# Side-chain changes in an antibody Fv modelled against ribosome-binding factor A

The site on ribosome-binding factor A from Bacillota mixes charge with hydrophobicity. Arginines and lysines lie among leucines and isoleucines, on helices and on loops with exposed backbone. An antibody must satisfy the polar groups while covering the nonpolar ones. All structures and binding effects described here are computed, not measured, and may be mistaken.

Target sequence: MGIRQEKINEQTQRELNEIIRSVKDYRITSVLFNITAARVSKDLSVAKIYYSALPTGKNAVDIKEINKGLVSANGYIRSELAKRLNLRITPKLTFEFDNTVEKAMHIEKVLKEIDDESINKQNS

Starting Fv: VH: QVKLVQSGAEVKKPGASVKVSCKASGYTFTDNDIAWVRQAPGQGLEWIGEINPYNGNANYAQKFQGRATMTADTSTSTVYMELSSLRSEDTAVYYCARIGDDKQGMDVWGQGTTVTVSS VL: DIQMTQSPSSLSASVGDRVTITCQASQDISGYLNWYQQKPGKAPKLLIYYADSLESGVPSRFSGSGSGTDYTFTISSLQPEDIATYYCQQMVYTPVTFGGGTKVEIK

Modelled complex:
Amino acid sequence: MGIRQEKINEQTQRELNEIIRSVKDYRITSVLFNITAARVSKDLSVAKIYYSALPTGKNAVDIKEINKGLVSANGYIRSELAKRLNLRITPKLTFEFDNTVEKAMHIEKVLKEIDDESINKQNS
Amino acid sequence: QVKLVQSGAEVKKPGASVKVSCKASGYTFTDNDIAWVRQAPGQGLEWIGEINPYNGNANYAQKFQGRATMTADTSTSTVYMELSSLRSEDTAVYYCARIGDDKQGMDVWGQGTTVTVSS
Amino acid sequence: DIQMTQSPSSLSASVGDRVTITCQASQDISGYLNWYQQKPGKAPKLLIYYADSLESGVPSRFSGSGSGTDYTFTISSLQPEDIATYYCQQMVYTPVTFGGGTKVEIK
């Protein structure tokens, strides 16, 4: 992966986050969706795109349905990416769910609960 | 051994067209894209475009869009580049080059085809 | 278009000297930078691809380095057969672009 790929990966992630806002598939729009990383292959032929998804209101996260939405929108997303990056080869995109954000948010919640318990304990 | 062999020198008048051939051997022709690069006398290298011989798709530098046409004939393992509406500025050596397996670098070059455009 | 600026445009050195050529891209090309050698009357020959990878059969005195916009090509000990013009090339963005070349001569 090396430091050299960092710029292309960051550009790809940034542009995909902009593009995803224009995707209208309800399986994507019904959740809090974010591109968390992009890993573009050295030969530019493929890219693995990591995403997070969190529930909104009553809409639970269904990874299978989100992936179907991403497959359906893949041609549109890739076409928009080609326009924005001007790469000699526009990579084929595969999407993978990244649960790291959910884990990080859980850890922060647990740490806040510990802090609140410590404050209550001091008052007693 | 991988080789690219190009057609012979051409002398053309302004307004004519030229079609240069590039015959590949020693590898699976459809595995690698072929680029075309030219070099005017005493000048540097200029990319014209490239073609994917598997599906025939070509990309051209904007400068050559509409004047350059690349085609591939898989039955003869040959790529062609045609340049129309020739001008004296098109006088150059024209090279075909194979793009390597990592899709980086032009790892095998043809011997070059001199195209002279003069009245 | 990405402009590739090579320096110097020409140089003269003695056999055994270390020769260094630089190439600057007008924007970050993420290491997708190749180096070619061209002898008079001959086609270019790929020496180095992806900034620092030596093409098969190329002598180890040739090397490359760099990242981002700034790249360097080095001949560690110049030999008489290294008299040539050297070109850098970015091959990641369309159109593919070359540097202006560096002519290397022996004193």

Numbering is sequential along each chain. Antibody residues are labelled VH or VL, and unlabelled residues belong to the target. Each trial is compared with the baseline, the best design up to that point.

Trial 1. VL Ala51Pro+Thr94Trp changes an alanine that grazes Arg4 and a threonine that rests on Asn86 and shares a backbone hydrogen bond with it. The pair is expected to reduce affinity. VL Trp94 keeps those contacts and reaches Leu87 and Arg88, while VL Pro51 has no steady partner. The pose shifts: VL Asp28 leaves Lys7 for Arg4, VL Ser30 loses its bond to the Arg4 backbone, and VH Lys103 leaves Ile89. This displacement may cost more than the indole gains.

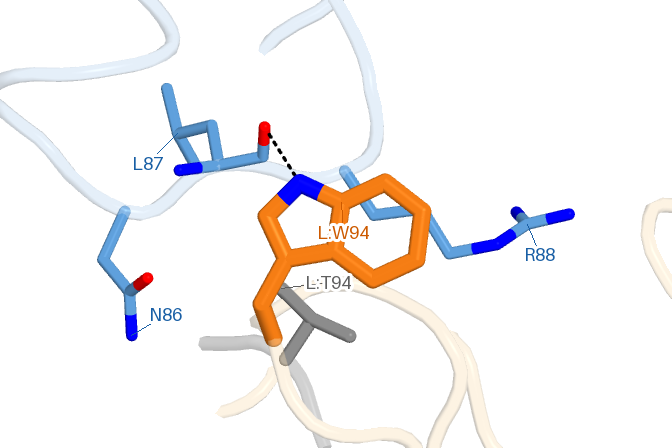
VL Thr94Trp beside Asn86, Leu87 and Arg88, with the old side chain gray, the new one orange and target residues blue. Each close-up shows one of several predicted models, with close polar atoms joined by dashes; a bond that most other predictions lack is treated as absent in the text.

Trial 2. In VL Ser30Asp+Tyr93Glu, the serine hydrogen-bonds to the Arg4 backbone and touches Ile8, and the tyrosine bonds to Gln11 and lies against Leu87. The variant scores far below the baseline and has no reliable pose. Although the site is basic, both carboxylates would sit beside aliphatic side chains, where shedding water is probably costly.

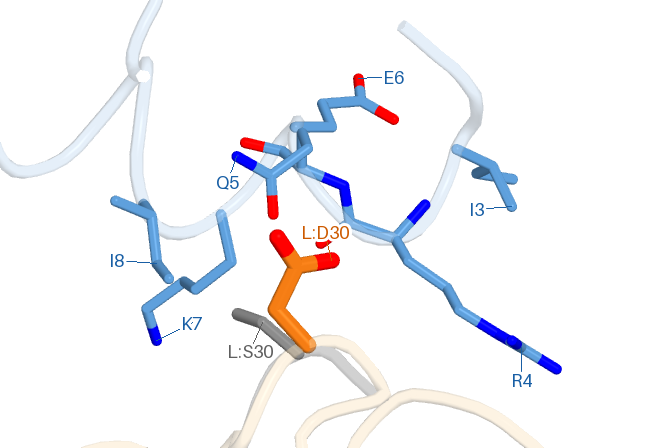
VL Ser30Asp overlaid on the baseline pose, with target residues Ile3 through Ile8.

Trial 3. VH Lys103Tyr + VL Gly31Trp+Tyr93Ile replaces a lysine that contacts Asp43 and Ile89 and bonds to Arg88 through its backbone, a glycine that skims Arg4, and the tyrosine at Gln11 and Leu87. Binding is predicted to weaken greatly. No dependable complex emerges, so crowding by the new rings and loss of the Gln11 bond are only possible explanations.

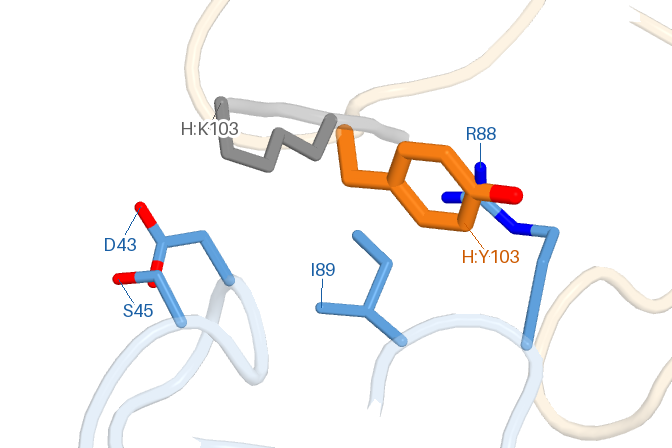
VH Lys103Tyr overlaid on the baseline pose, with Asp43, Ser45, Arg88 and Ile89.

Trial 4. VL Tyr32Val+Tyr93Asn exchanges both tyrosines. VL Tyr32 lies against Ile8, Lys42 and Leu44 and hydrogen-bonds to Gln5 and the Lys42 backbone, while VL Tyr93 meets Gln11 and Leu87. These changes are expected to reduce affinity sharply, and the pose is uncertain. The shorter side chains probably cannot both cover hydrophobic surface and reach the polar partners.

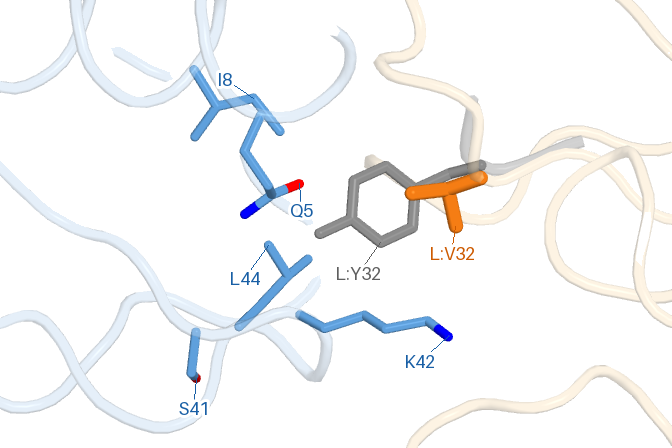
VL Tyr32Val overlaid on the baseline pose, with Gln5, Ile8, Ser41, Lys42 and Leu44.

Trial 5. VH Lys103Gly + VL Ser30Phe alters the lysine next to Asp43, Arg88 and Ile89 and the serine next to Arg4 and Ile8. The result scores far below the baseline, without a trustworthy pose. Glycine may loosen CDR-H3, and phenylalanine cannot supply the serine's hydroxyl.

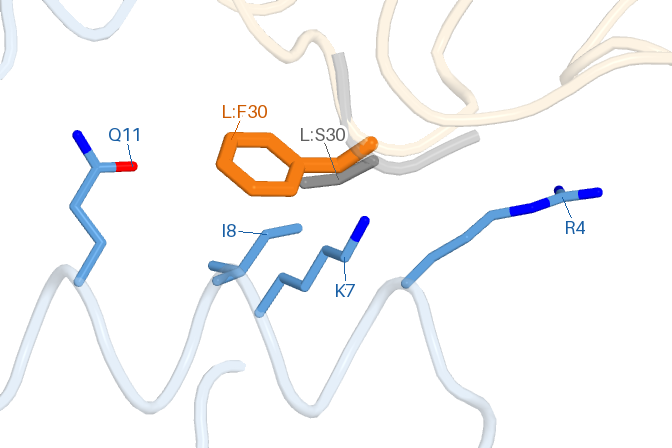
VL Ser30Phe with Arg4, Lys7, Ile8 and Gln11.

Trial 6. VL Ser30Asn+Tyr32Phe+Tyr50Gln changes the serine at Arg4, the tyrosine bonded to Gln5 and Lys42, and a CDR-L2 tyrosine that touches Arg4 and Lys42 and bonds to Arg4 through its backbone. A large weakening of binding is predicted, and the Fv cannot be placed with confidence. Phenylalanine keeps the ring but lacks the hydroxyl, which could matter, though the accompanying changes obscure its share.

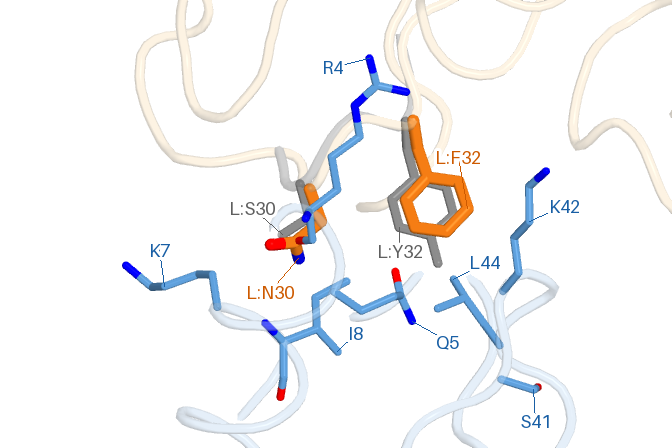
VL Tyr32Phe and Ser30Asn overlaid on the baseline pose, with Arg4, Gln5, Lys7, Ile8, Lys42 and Leu44.

Trial 7. In VH Gln104Phe + VL Met91Asp, the glutamine hydrogen-bonds to the Lys42 backbone, and the methionine lies along Arg88 and bonds to it through its own backbone. The variant is expected to reduce affinity greatly. VH Phe104 rests on Lys42 and Asp43 without the hydrogen bond. VL Asp91 keeps the methionine's contacts but forms no salt bridge, so a polar bond is lost and a charge may be buried without compensation.

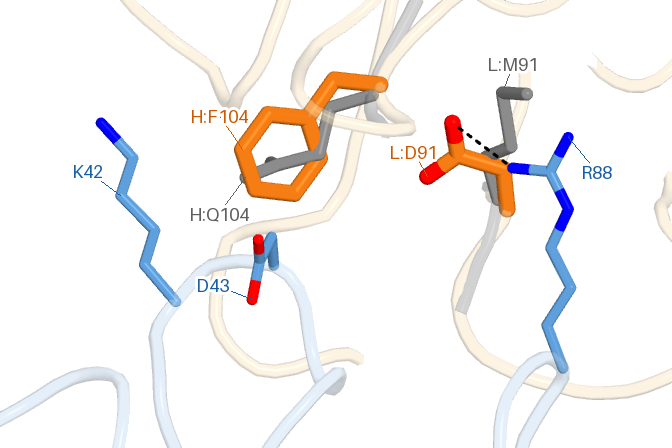
VH Gln104Phe and VL Met91Asp with Lys42, Asp43 and Arg88.

Trial 8. VH Asp33Asn+Asp101Ser neutralizes aspartates in CDR-H1 and CDR-H3, neither of which has a steady target contact. The pair is predicted to strengthen binding and becomes the baseline. VH Asn33 only brushes Arg88, and VH Ser101 only brushes Asp43. VH Gln104 gains contact with Asp43 and a hydrogen bond to Arg88, while VH Lys103 lets go of Arg88 and Ile89. Less negative charge near Asp43 may help the loop settle, although VH Asp102 now approaches that like charge.

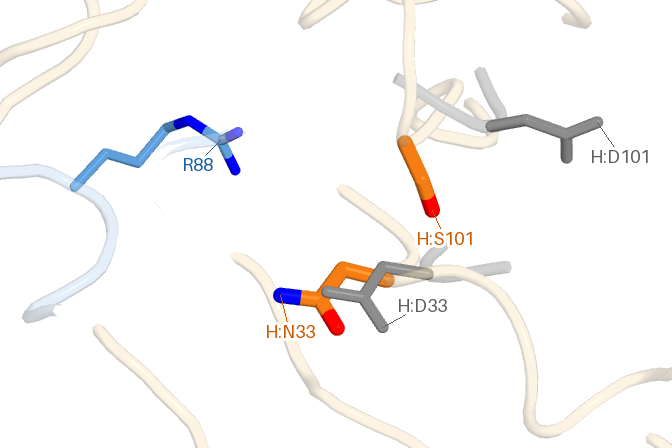
VH Asp101Ser and Asp33Asn with Arg88.

Trial 9. VL Ser30His+Tyr50Glu replaces the serine at Arg4 and Ile8 and the tyrosine at Arg4 and Lys42. It scores far below the baseline and yields no convincing pose. Histidine may fit the serine's space poorly, and nearby basic residues do not guarantee glutamate a well-oriented salt bridge.

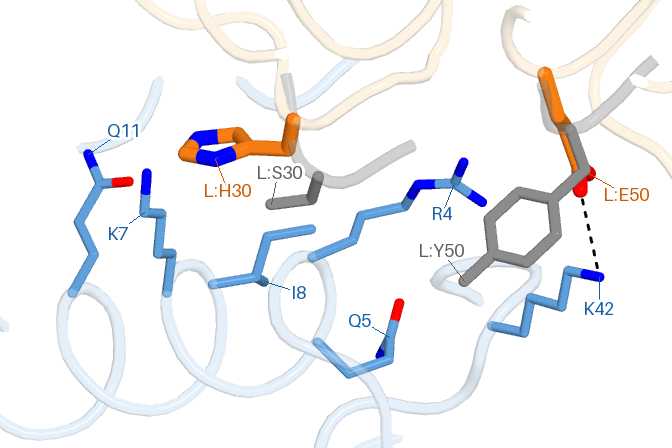
VL Ser30His and Tyr50Glu with Arg4, Gln5, Lys7, Ile8, Gln11 and Lys42.

Trial 10. VL Asp28Ser+Tyr93Thr shortens the aspartate that touches Lys7 and the tyrosine that spans Gln11 and Leu87. Binding is predicted to weaken markedly, with the pose left unresolved. Serine gives up charge complementarity with Lys7, and threonine is probably too short to stand in for the phenol.

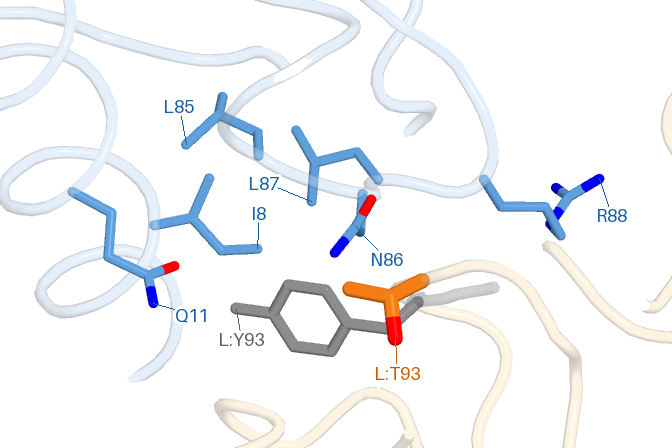
VL Tyr93Thr overlaid on the baseline pose, with Ile8, Gln11 and Leu85 through Arg88.

Trial 11. VH Asn52Asp + VL Tyr50Thr+Val92Leu changes an asparagine with no steady contact, the tyrosine at Arg4 and Lys42, and a valine that shares only a backbone hydrogen bond with Arg88. The combination is expected to enhance affinity and is carried forward. VL Leu92 keeps that bond and extends onto Ile8, Leu44 and Leu87. VL Thr50 and VL Tyr32 now touch Ile3, while VH Asp52 stays out of contact. VL Ser30 now bonds to the Arg4 backbone through its own backbone, and VL Asp52 loses its salt bridge to Arg4. Better filling of the hydrophobic patch is a plausible reason for the gain, but the leucine is not tested alone.

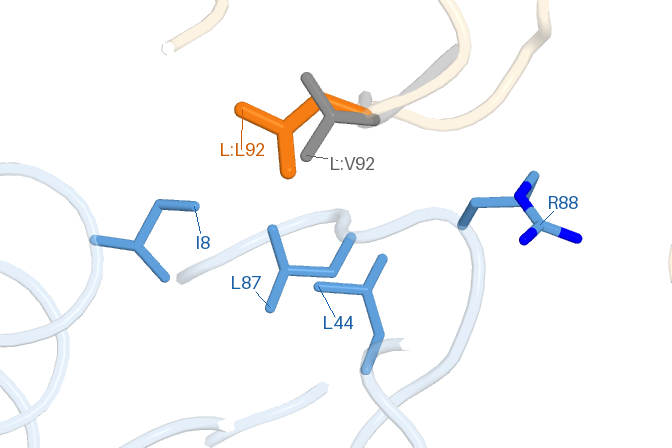
VL Val92Leu with Ile8, Leu44, Leu87 and Arg88.

Trial 12. VH Asn33Gln + VL Asp52Glu+Val96Trp enlarges residues that, respectively, graze Arg88 and Ile89, touch Met1, and rest against Arg88. The variant scores far below the baseline, and its placement is unreliable. Tryptophan adds the most bulk and may crowd the space around Arg88.

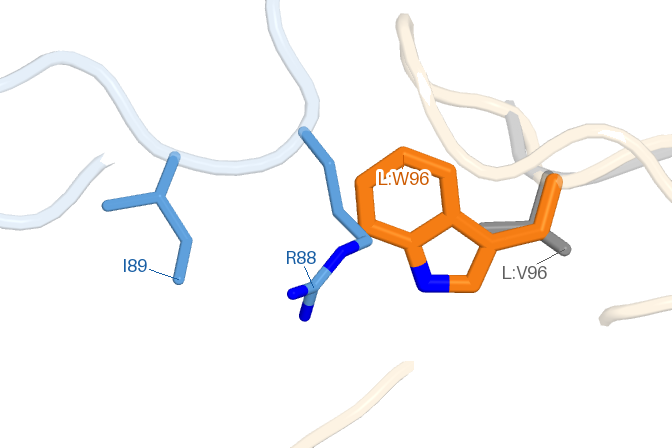
VL Val96Trp overlaid on the baseline pose, with Arg88 and Ile89.

Trial 13. VL Ser30Phe+Thr50Tyr+Tyr93Phe changes the serine at Arg4 and Ile8, the threonine on Ile3, and the tyrosine on Leu87. It is expected to reduce affinity greatly. VL Phe30 contacts Lys7 and Ile8 but loses the backbone bond to Arg4. VL Tyr50 engages Arg4, Gln5 and Lys42, VL Phe93 covers Leu85 and Leu87, and the VL Asp52 salt bridge to Arg4 returns. However, VL Tyr32 leaves Ile3 and Ile8, and VL Asp28 leaves Lys7, suggesting that the new rings disturb the fit of CDR-L1.

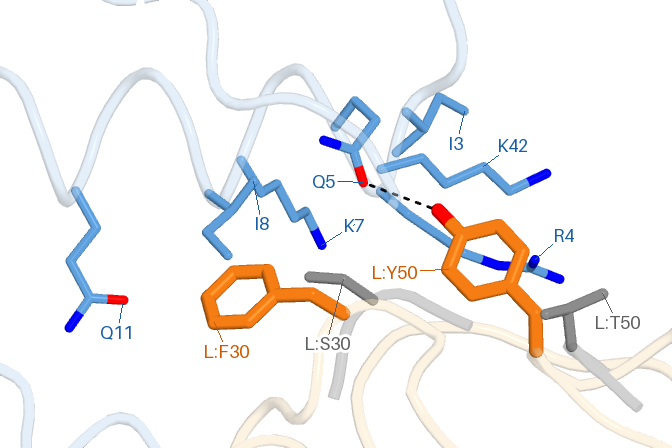
VL Ser30Phe and Thr50Tyr with Ile3, Arg4, Gln5, Lys7, Ile8, Gln11 and Lys42.

Trial 14. VL Tyr32His+Thr50Ile+Tyr93Trp replaces the tyrosine that contacts Ile3, Gln5, Ile8, Lys42 and Leu44, the threonine on Ile3, and the tyrosine on Leu87. Much weaker binding is predicted, with no well-defined pose. Both tyrosine positions stay aromatic, so ring size and the placement of polar atoms may matter more than aromaticity itself.

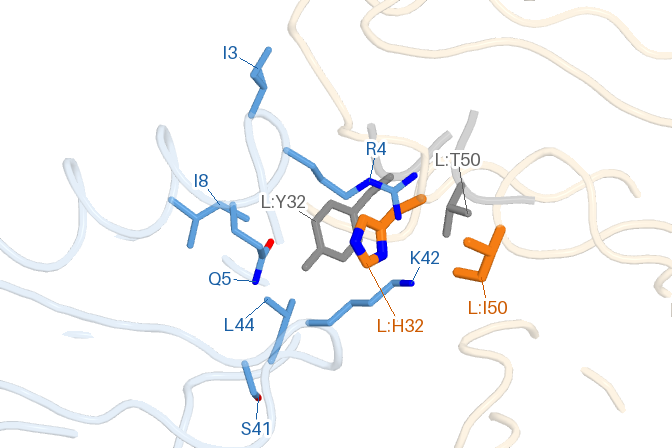
VL Tyr32His and Thr50Ile with Ile3, Arg4, Gln5, Ile8, Ser41, Lys42 and Leu44.

Trial 15. In VH Ser101Ile + VL Met91Glu, the serine skims Asp43 and the methionine flanks and bonds to Arg88. The pair scores far below the baseline and lacks a credible pose. As in trial 7, an acid may be a poor substitute for methionine's nonpolar packing, although the isoleucine could also be responsible.

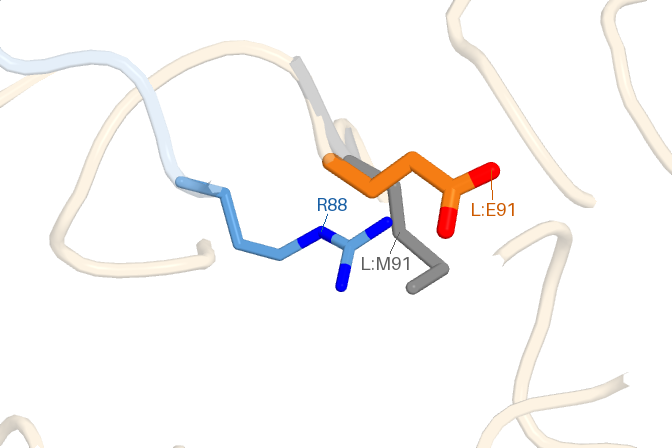
VL Met91Glu with Arg88.

Trial 16. VL Asp28Ala+Gly31Ser+Thr94Asp changes an aspartate now salt-bridged to Lys7, a glycine that brushes Gly2 and Ile3, and the threonine that bonds to the Asn86 backbone and touches Asn86 and Leu87. These changes are predicted to weaken binding severely, and the pose is uncertain. Losing the salt bridge and placing a charge beside Leu87 could both contribute.

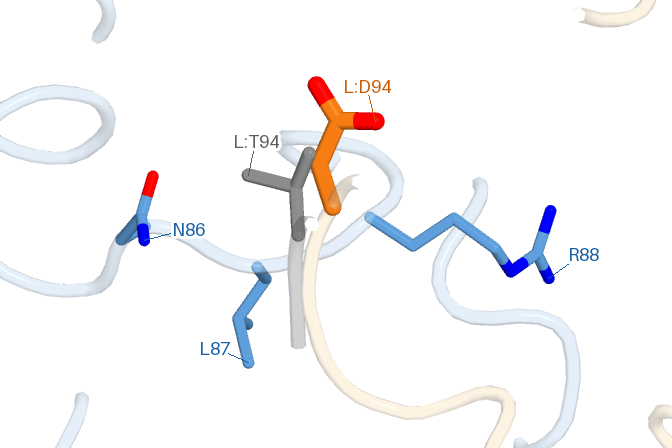
VL Thr94Asp with Asn86, Leu87 and Arg88.

Trial 17. VH Tyr54Lys+Gly105Ala changes positions in CDR-H2 and CDR-H3 that have no steady target contact. The variant scores above the baseline and replaces it. Neither new residue engages the target, so contacts do not explain the gain. Alanine might stiffen CDR-H3.

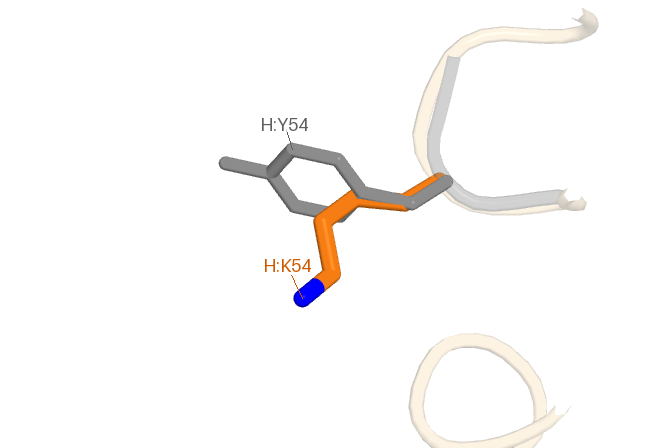
VH Tyr54Lys, with no target residue close enough to be drawn.

The best design is that of trial 17, carrying VH Asp33Asn+Asn52Asp+Tyr54Lys+Asp101Ser+Gly105Ala and VL Tyr50Thr+Val92Leu. It scores far above the starting Fv, and its interface is predicted with confidence.

Final Fv: VH: QVKLVQSGAEVKKPGASVKVSCKASGYTFTDNNIAWVRQAPGQGLEWIGEIDPKNGNANYAQKFQGRATMTADTSTSTVYMELSSLRSEDTAVYYCARIGSDKQAMDVWGQGTTVTVSS VL: DIQMTQSPSSLSASVGDRVTITCQASQDISGYLNWYQQKPGKAPKLLIYTADSLESGVPSRFSGSGSGTDYTFTISSLQPEDIATYYCQQMLYTPVTFGGGTKVEIK

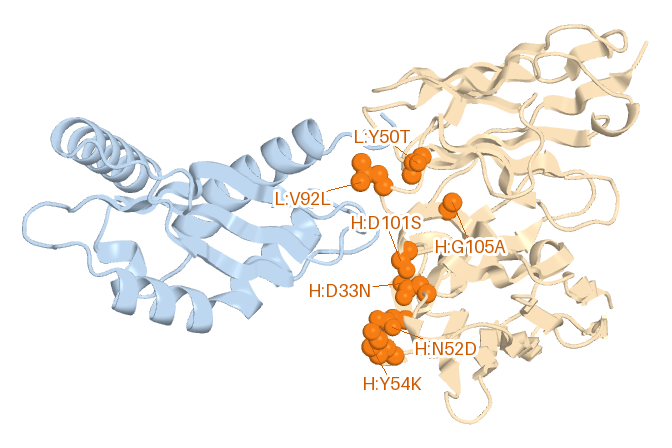
The final complex, with the target pale blue, the Fv pale orange and side chains that differ from the start as orange spheres.

The predictions favor an interface carried mainly by VL. Tyrosine at VL 32 covers Ile3, Ile8 and Leu44 while bonding to Gln5 and the Lys42 backbone, and tyrosine at VL 93 joins Leu87 to Gln11. Leucine suits VL 92, against Ile8, Leu44 and Leu87. The N-terminal segment is best matched by a small serine at VL 30, threonine at VL 50 and aspartate at VL 28, near Lys7. Arg88 is held by a salt bridge from VH Glu50, a hydrogen bond from VH Gln104, the backbone of VL Met91 and Leu92, and nonpolar packing from VH Ile99 and VL Met91 and Val96. VL Thr94 extends the backbone pairing to Asn86, and neutral residues are favored at VH 33 and 101.

The predictions disfavor replacing VL Tyr32 or Tyr93, enlarging VL Ser30, putting tryptophan at VL 31, 94 or 96, and adding acids at VL contact positions simply because the target is basic. Every trial combines changes, so each of these preferences is an inference from groups of substitutions.